The target is a phage holin of the LL-H family: MEMEPWLQTLLTILGTILASSGFWAYIQERSKRKAAENKHNNLETQMLIGLAHDRIIYLGMAYIERGYITQDEYENLYEYLYKPYEKLGGNGSAKRIMTEVDQLAIHKSTYNA

The starting binder is a nanobody, numbered sequentially rather than by an antibody scheme: QVQLVESGGGLVQAGDSLRLACAASGITVEDSARGWFRQAPGKEREYIARILSLTGVTYYADSVKGRYTISRDNAKNTAYLQMNSLKPEDTANYYCAAKDTRRKGKPSDEFDYWGQGTQVTVSS

Here is the predicted structure of the unmutated complex.
Amino acid sequence: MEMEPWLQTLLTILGTILASSGFWAYIQERSKRKAAENKHNNLETQMLIGLAHDRIIYLGMAYIERGYITQDEYENLYEYLYKPYEKLGGNGSAKRIMTEVDQLAIHKSTYNA
Amino acid sequence: QVQLVESGGGLVQAGDSLRLACAASGITVEDSARGWFRQAPGKEREYIARILSLTGVTYYADSVKGRYTISRDNAKNTAYLQMNSLKPEDTANYYCAAKDTRRKGKPSDEFDYWGQGTQVTVSS
């Protein structure tokens, strides 16, 4: 089956236009938008890591100076601060502080006595 | 495997001093909190002191505060308990313990490794 020459030419022109004009411009713009979104998310994550790091150090040092921790205090520090911090890629001094906090005596609530 | 060996126990007079040592193998003082406990016959085991692995901060039970001192020697991988102004009520079997800080975990009063104990007897 022979294709009409005008149809073959038309398909070639359409393929060239799609490959070199609107299609590639769309792909480039999508790529640029994704890159900008990733950079913004990375900066937000870095800020959250930094804030959590500071809070973990502050609380952890206070508990170490006091010499004990309660279960409620540990849950707040570990479950709500350190665990998310670690999952976001946090490391360093906050990990060392949690290691020391894990060695503290656990005080029970006095209102149960 | 991890082993803790206490030494330095014995019979002393009231008012005397005594130094216990706890030599460890299989774990270092930098990787573990060290603690001392005691148990008199017919009584529950009593916490005495602990020393943190990284900072070396020390804590004491009220019953011995001011009389006992925990310390460590990193080079000898040994923890010490200096006991001063001993009283007959300090008579007990003294245990060294270590809590492995390389384990991820939740807070626990449980120590992971225990020594065999050394007897301290204080006579009137």
């Amino acid at each position: 089956m022979e294709m009409e020459p005008w149809l073959q030419t038309l398909l070639t022109i359409l393929g060239t236009i799609l490959a070199s004009s609107g299609f590639w411009a769309y792909i480039q713009e999508r790529s640029k938008r994704k890159a900008a979104e990733n950079k913004h998310n990375n900066l937000e994550t870095q800020m959250l890591i930094g804030l959590a790091h500071d809070r973990i150090i502050y609380l952890g040092m206070a508990y170490i100076e006091r010499g004990y921790i309660t279960q409620d205090e540990y849950e707040n520090l570990y479950e709500y601060l350190y665990k998310p911090y670690e999952k976001l890629g946090g490391n360093g001094s906050a990990k060392r502080i949690m290691t020391e906090v894990d060695q503290l005596a656990i005080h029970k609530s006095t209102y149960n006595a | 495997q991890v082993q803790l060996v206490e030494s330095g126990g014995g019979l002393v007079q009231a008012g005397d001093s005594l130094r216990l040592a706890c030599a460890a193998s299989g774990i270092t003082v930098e990787d573990s909190a060290r603690g001392w406990f005691r148990q008199a016959p017919g009584k529950e085991r009593e916490y005495i002191a602990r020393i943190l692995s990284l900072t070396g901060v020390t804590y004491y039970a009220d019953s011995v505060k001011g009389r006992y001192t925990i310390s460590r020697d990193n080079a000898k991988n040994t923890a010490y308990l200096q006991m001063n102004s001993l009283k007959p009520e300090d008579t007990a079997n003294y245990y060294c313990a270590a809590k492995d800080t390389r384990r991820k975990g939740k807070p626990s009063d449980e120590f992971d490794y225990w020594g065999q104990g050394t007897q301290v007897t204080v006579s009137s």

All structures and binding outcomes here are computational predictions, and none has been measured.

The first round, S53M+L54M+T101I, is predicted to destabilize the complex greatly relative to the starting design, which serves as the reference until a variant improves on it. Originally, binder S53 hydrogen-bonds to target Q103, L54 rests against the helical target residues R96, T99 and E100, and T101 touches target T99 and Q103. The variant cannot be placed reliably. Losing the serine hydroxyl may contribute, but no single swap can be blamed.

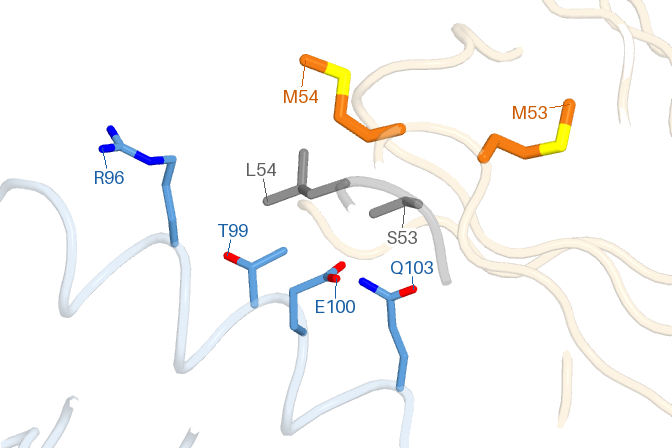
L54M and S53M, overlaid on the reference pose, are shown near target R96, T99, E100 and Q103, with old side chains gray, new ones orange and target residues blue. Each close-up shows one of several predicted models, with close polar atoms joined by dashes; only those that persist from model to model count as bonds in the text.

In the second round, Y59Q+P107L+S108W comes out far behind in the prediction. Binder Y59 normally lies against target G67 and L104 and hydrogen-bonds to the I64 backbone, while binder P107 meets target Y74 and I106, and binder S108 grazes I106. No dependable binding mode emerges, so the loss of either ring cannot be separated from the added bulk of tryptophan.

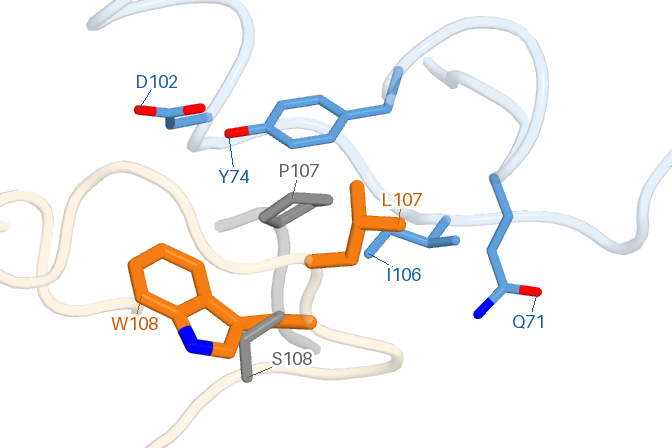
P107L and S108W appear beside target Q71, Y74, D102 and I106.

T101V, in the third round, leaves predicted binding essentially unchanged and is not adopted. Valine has nearly the shape of threonine and keeps its contacts with target T99 and Q103, suggesting that the hydroxyl is dispensable. A salt bridge from binder K104 to target E86 disappears without evident cost.

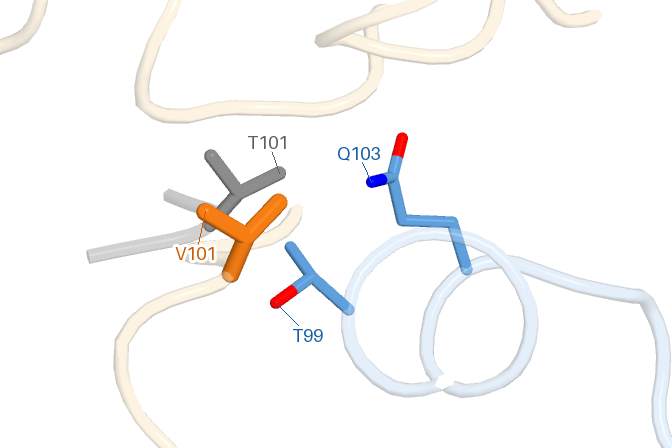
T101V is shown with target T99 and Q103.

The fourth round tries T101Y, which is expected to be a much weaker binder. Where threonine fitted against target T99 and Q103, tyrosine yields no trustworthy complex. The likely inference is that the space beside this helix accommodates a small branched side chain but not a large aromatic ring.

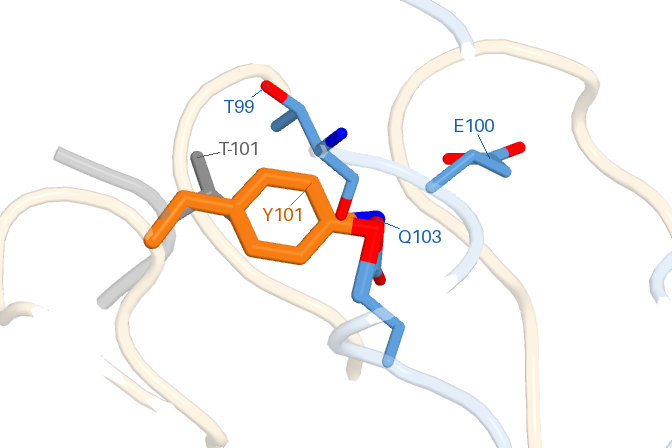
T101Y is shown with target T99, E100 and Q103.

L52H, the fifth round, is predicted to destabilize the complex severely. This CDR2 leucine sits against target E100 and Q103, whose side chains offer nonpolar methylene groups beneath their polar tips. Histidine is flatter and more polar and may cover that surface poorly, although the variant's position is too uncertain to confirm this.

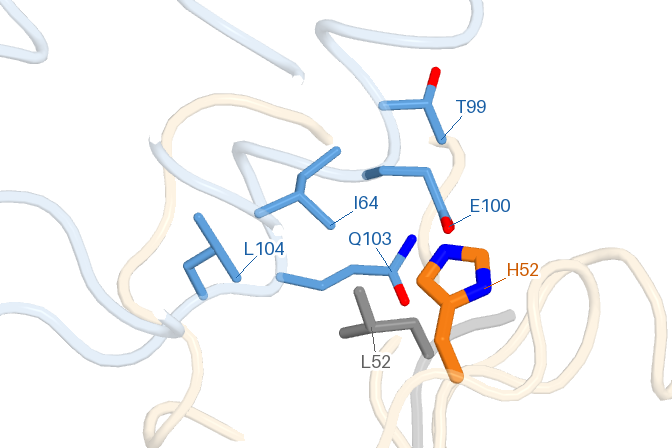
L52H is overlaid on the reference pose among target I64, T99, E100, Q103 and L104.

The sixth round combines Y59R+T101D+D109G and falls far behind in the prediction. The swaps remove the ring lying on target G67 and L104, put a charge beside target T99 and Q103, and delete the side chain that hydrogen-bonds to the backbone of target I106. Without a credible model of the new interface, any of them could be responsible.

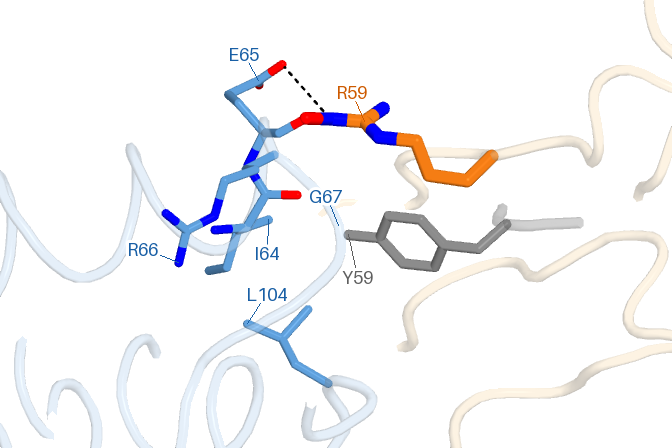
Y59R appears with target I64, E65, R66, G67 and L104.

With Y59K alone, the seventh round is expected to give a far weaker binder. Tyrosine's bond to target I64 and its packing against G67 and L104 give way to no well-defined arrangement. A flexible, charged chain is probably a poor substitute for a broad ring lying over a glycine in the target's loop.

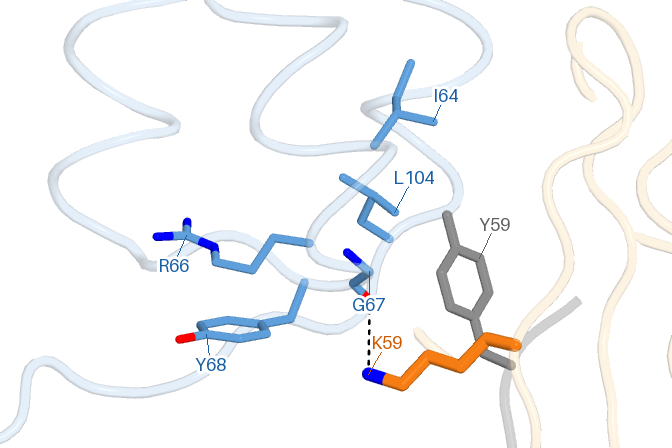
Y59K appears with target I64, R66, G67, Y68 and L104.

P107E comes out about level in the prediction for the eighth round, and the reference stands. Proline's contacts with target Y74 and I106 are replaced by a glancing touch on target Q71. Binder K99 loses its hydrogen bond to the target D102 backbone and binder K104 its salt bridge, while binder D109 gains contact with target A105. This stretch of CDR3 seems able to rearrange at little net cost.

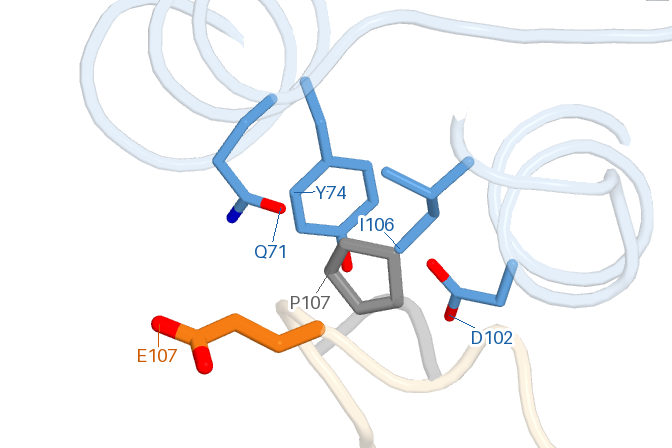
P107E is drawn beside target Q71, Y74, D102 and I106.

The ninth round, A33S in CDR1, is predicted to destabilize the complex. Serine touches target Q103 just as alanine does, but binder T101 no longer rests on target T99, and binder K99 loses its bond to target D102. The added hydroxyl may sit poorly in a snug site and unsettle its neighbours.

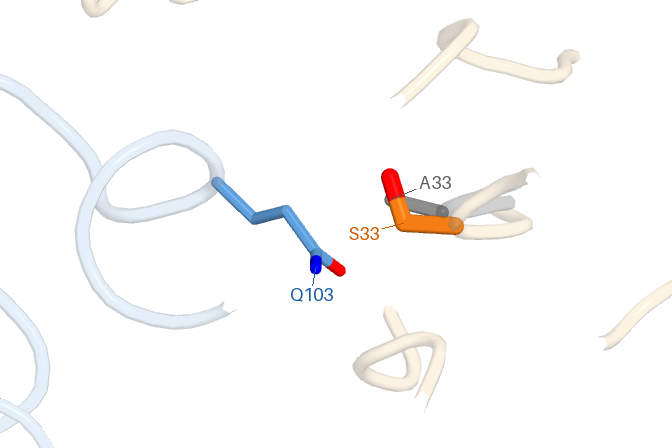
A33S is drawn against target Q103.

In the tenth round, Y59F+G105F+P107T makes no appreciable difference to predicted stability and is set aside. Binder F59 loses the bond to target I64 but still covers G67 and L104, hinting that the ring matters more than the hydroxyl. Binder F105 trades a backbone bond to target Y74 for packing against target Y78, Y82, M98, T99 and D102, while binder T107 retains only Y74. Among other shifts, the backbone of binder K106 bonds to target Y74 and D102, and the K104 salt bridge is lost. The broader footprint brings no net gain.

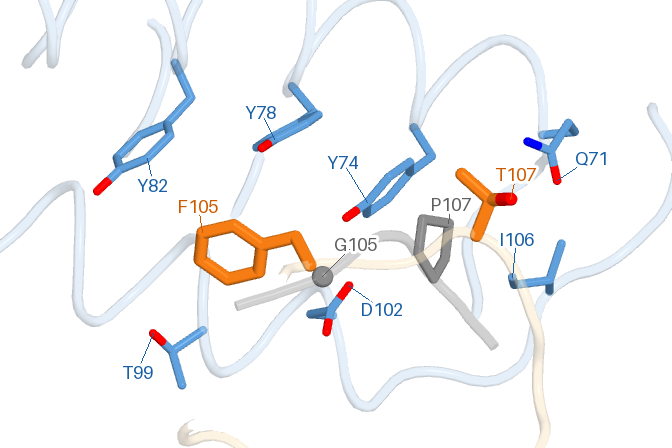
G105F and P107T are shown among target Q71, Y74, Y78, Y82, T99, D102 and I106.

A much weaker binder is expected from L52V+K99H+D109L, the eleventh round. Valine shortens the side chain covering target E100 and Q103, and the other swaps replace the groups that hydrogen-bond to the target backbone at D102 and I106. The variant has no convincing placement, leaving each swap's share unresolved.

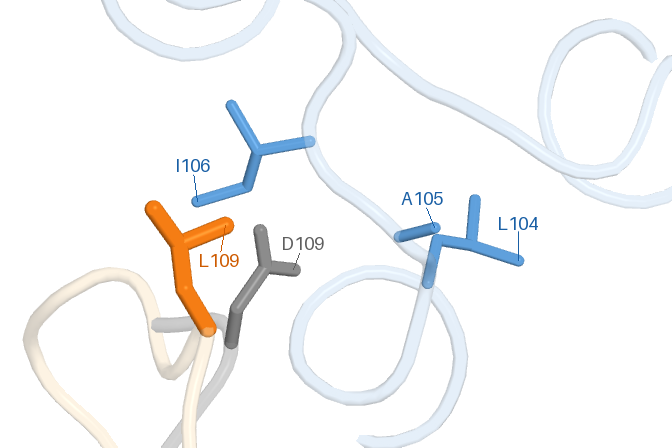
D109L is overlaid on the reference pose near target L104, A105 and I106.

The twelfth round, R50H in CDR2, is predicted to stabilize the complex and becomes the reference. Histidine preserves arginine's hydrogen bond to the backbone of target Q103 and gives up its contact with target A105. No new contact explains the gain. Possibly a compact, mostly neutral side chain makes the same bond at a lower cost in ordering and desolvation.

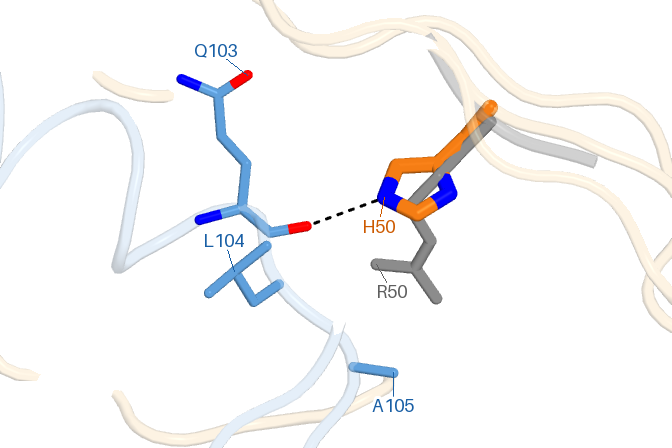
R50H appears beside target Q103, L104 and A105.

Added to R50H in the thirteenth round, K106G comes out ahead in the prediction and is carried forward. The lysine had no persistent partner, and glycine only brushes target Y74 and D102. The clearer change is in neighbouring binder P107, which now also reaches target I69 and D102. Removing the lysine plausibly lets the loop settle closer.

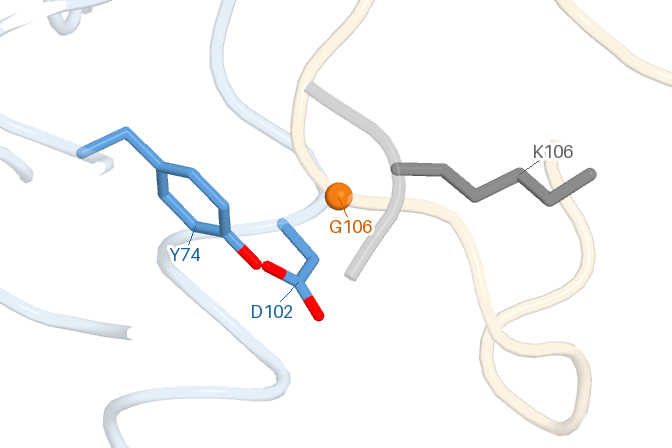
K106G appears beside target Y74 and D102.

The fourteenth round, G105H+G106E+S108G, is expected to give a stronger binder and supplies the new reference. Binder S108 only skimmed the target, whereas G108 forms a backbone-to-backbone hydrogen bond with target L104, perhaps because glycine allows a closer approach. Binder E106 now rests on target Y74, and H105 lightly touches Y74 and D102, replacing a glycine that by this stage had no lasting contact. Binder K104 gains a hydrogen bond to Y74, while binder K99 and D109 lose theirs to the target backbone. The gain belongs to the swaps as a group.

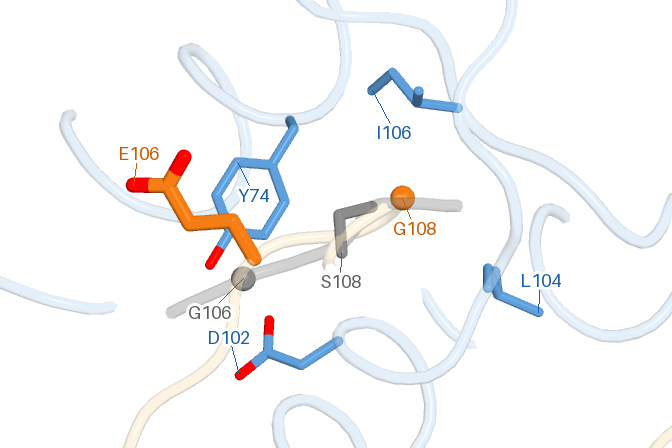
S108G and G106E are drawn with target Y74, D102, L104 and I106.

L52V+S53L+P107L, in the fifteenth round, is predicted to destabilize the complex sharply. In the reference, binder L52 covers target E100 and Q103, S53 hydrogen-bonds to both, and P107 nestles among target I69, Y74, D102 and I106. The swaps shrink the first, strip the hydroxyl from the second and loosen the backbone at the third. Any could matter, as no reliable complex is obtained.

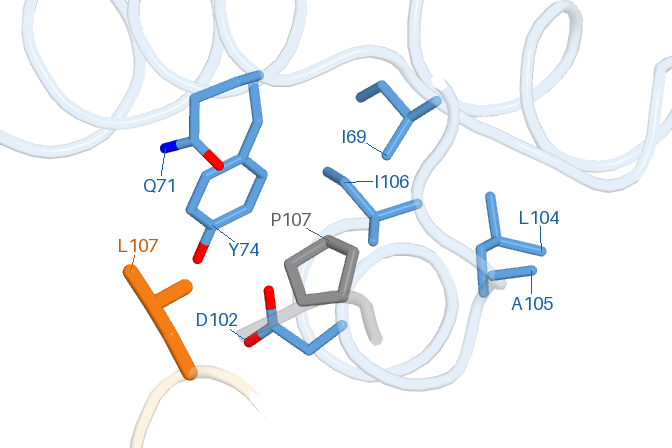
P107L is overlaid on the reference pose, with target residues including I69, Y74, D102 and I106.

The sixteenth round tests S53G, which comes out behind in the prediction. Glycine retains the backbone hydrogen bond to target Q103 but cannot make serine's side-chain bonds to target E100 and Q103. This suggests that the hydroxyl contributes, though extra loop flexibility may also play a part.

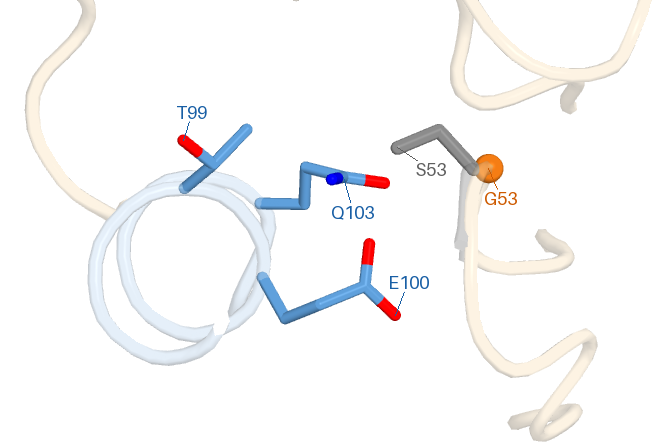
S53G is shown with target T99, E100 and Q103.

T55N, in the seventeenth round, is expected to be a weaker binder than the reference. Like threonine, asparagine lies against target E100 and hydrogen-bonds to it through both backbone and side chain, so the contacts do not account for the loss. Threonine's branched shape may simply hold the geometry better.

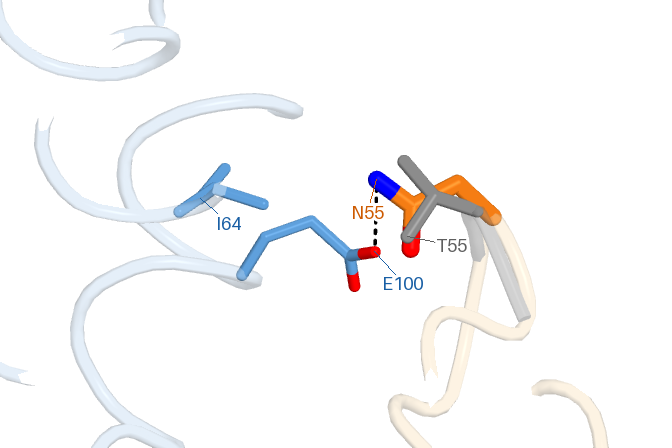
T55N is shown with target I64 and E100.

The best design overall comes from the fourteenth round and carries R50H+G105H+K106E+S108G relative to the start. Its interface is modelled with confidence, and it is expected to be a much stronger binder than the starting nanobody: QVQLVESGGGLVQAGDSLRLACAASGITVEDSARGWFRQAPGKEREYIAHILSLTGVTYYADSVKGRYTISRDNAKNTAYLQMNSLKPEDTANYYCAAKDTRRKHEPGDEFDYWGQGTQVTVSS

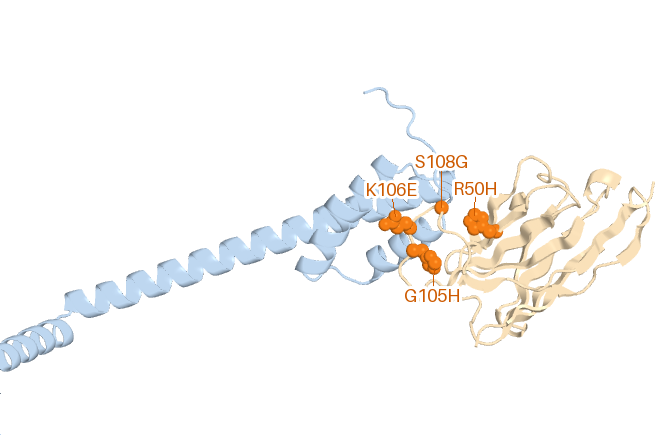
The whole final complex is shown with the target in pale blue, the binder in pale orange and the side chains that differ from the start as orange spheres.

The predictions favor a binder that grips the target helix around E100 and Q103 with closely fitted side chains. On the binder, this means alanine at 33, histidine rather than arginine at 50, leucine at 52, the hydroxyl-bearing S53 and T55, and a small branched threonine or valine at 101. Binder L54 also lines this helix, though it is never varied alone. An aromatic ring at binder position 59 appears necessary to cover target G67 and L104.

CDR3 has more latitude. In its favored form, binder P107 sits among target I69, Y74, D102 and I106, binder E106 leans on Y74, and binder G108 pairs with the backbone of target L104. Binder K104 bonds to target Y74, rests on Y78 and forms a salt bridge with D102. The predictions argue against a large ring at binder position 101, lysine at 59, added polarity at 33 or 52, and removal of the hydroxyls at 53 and 55. Throughout, they favor close fit over added bulk.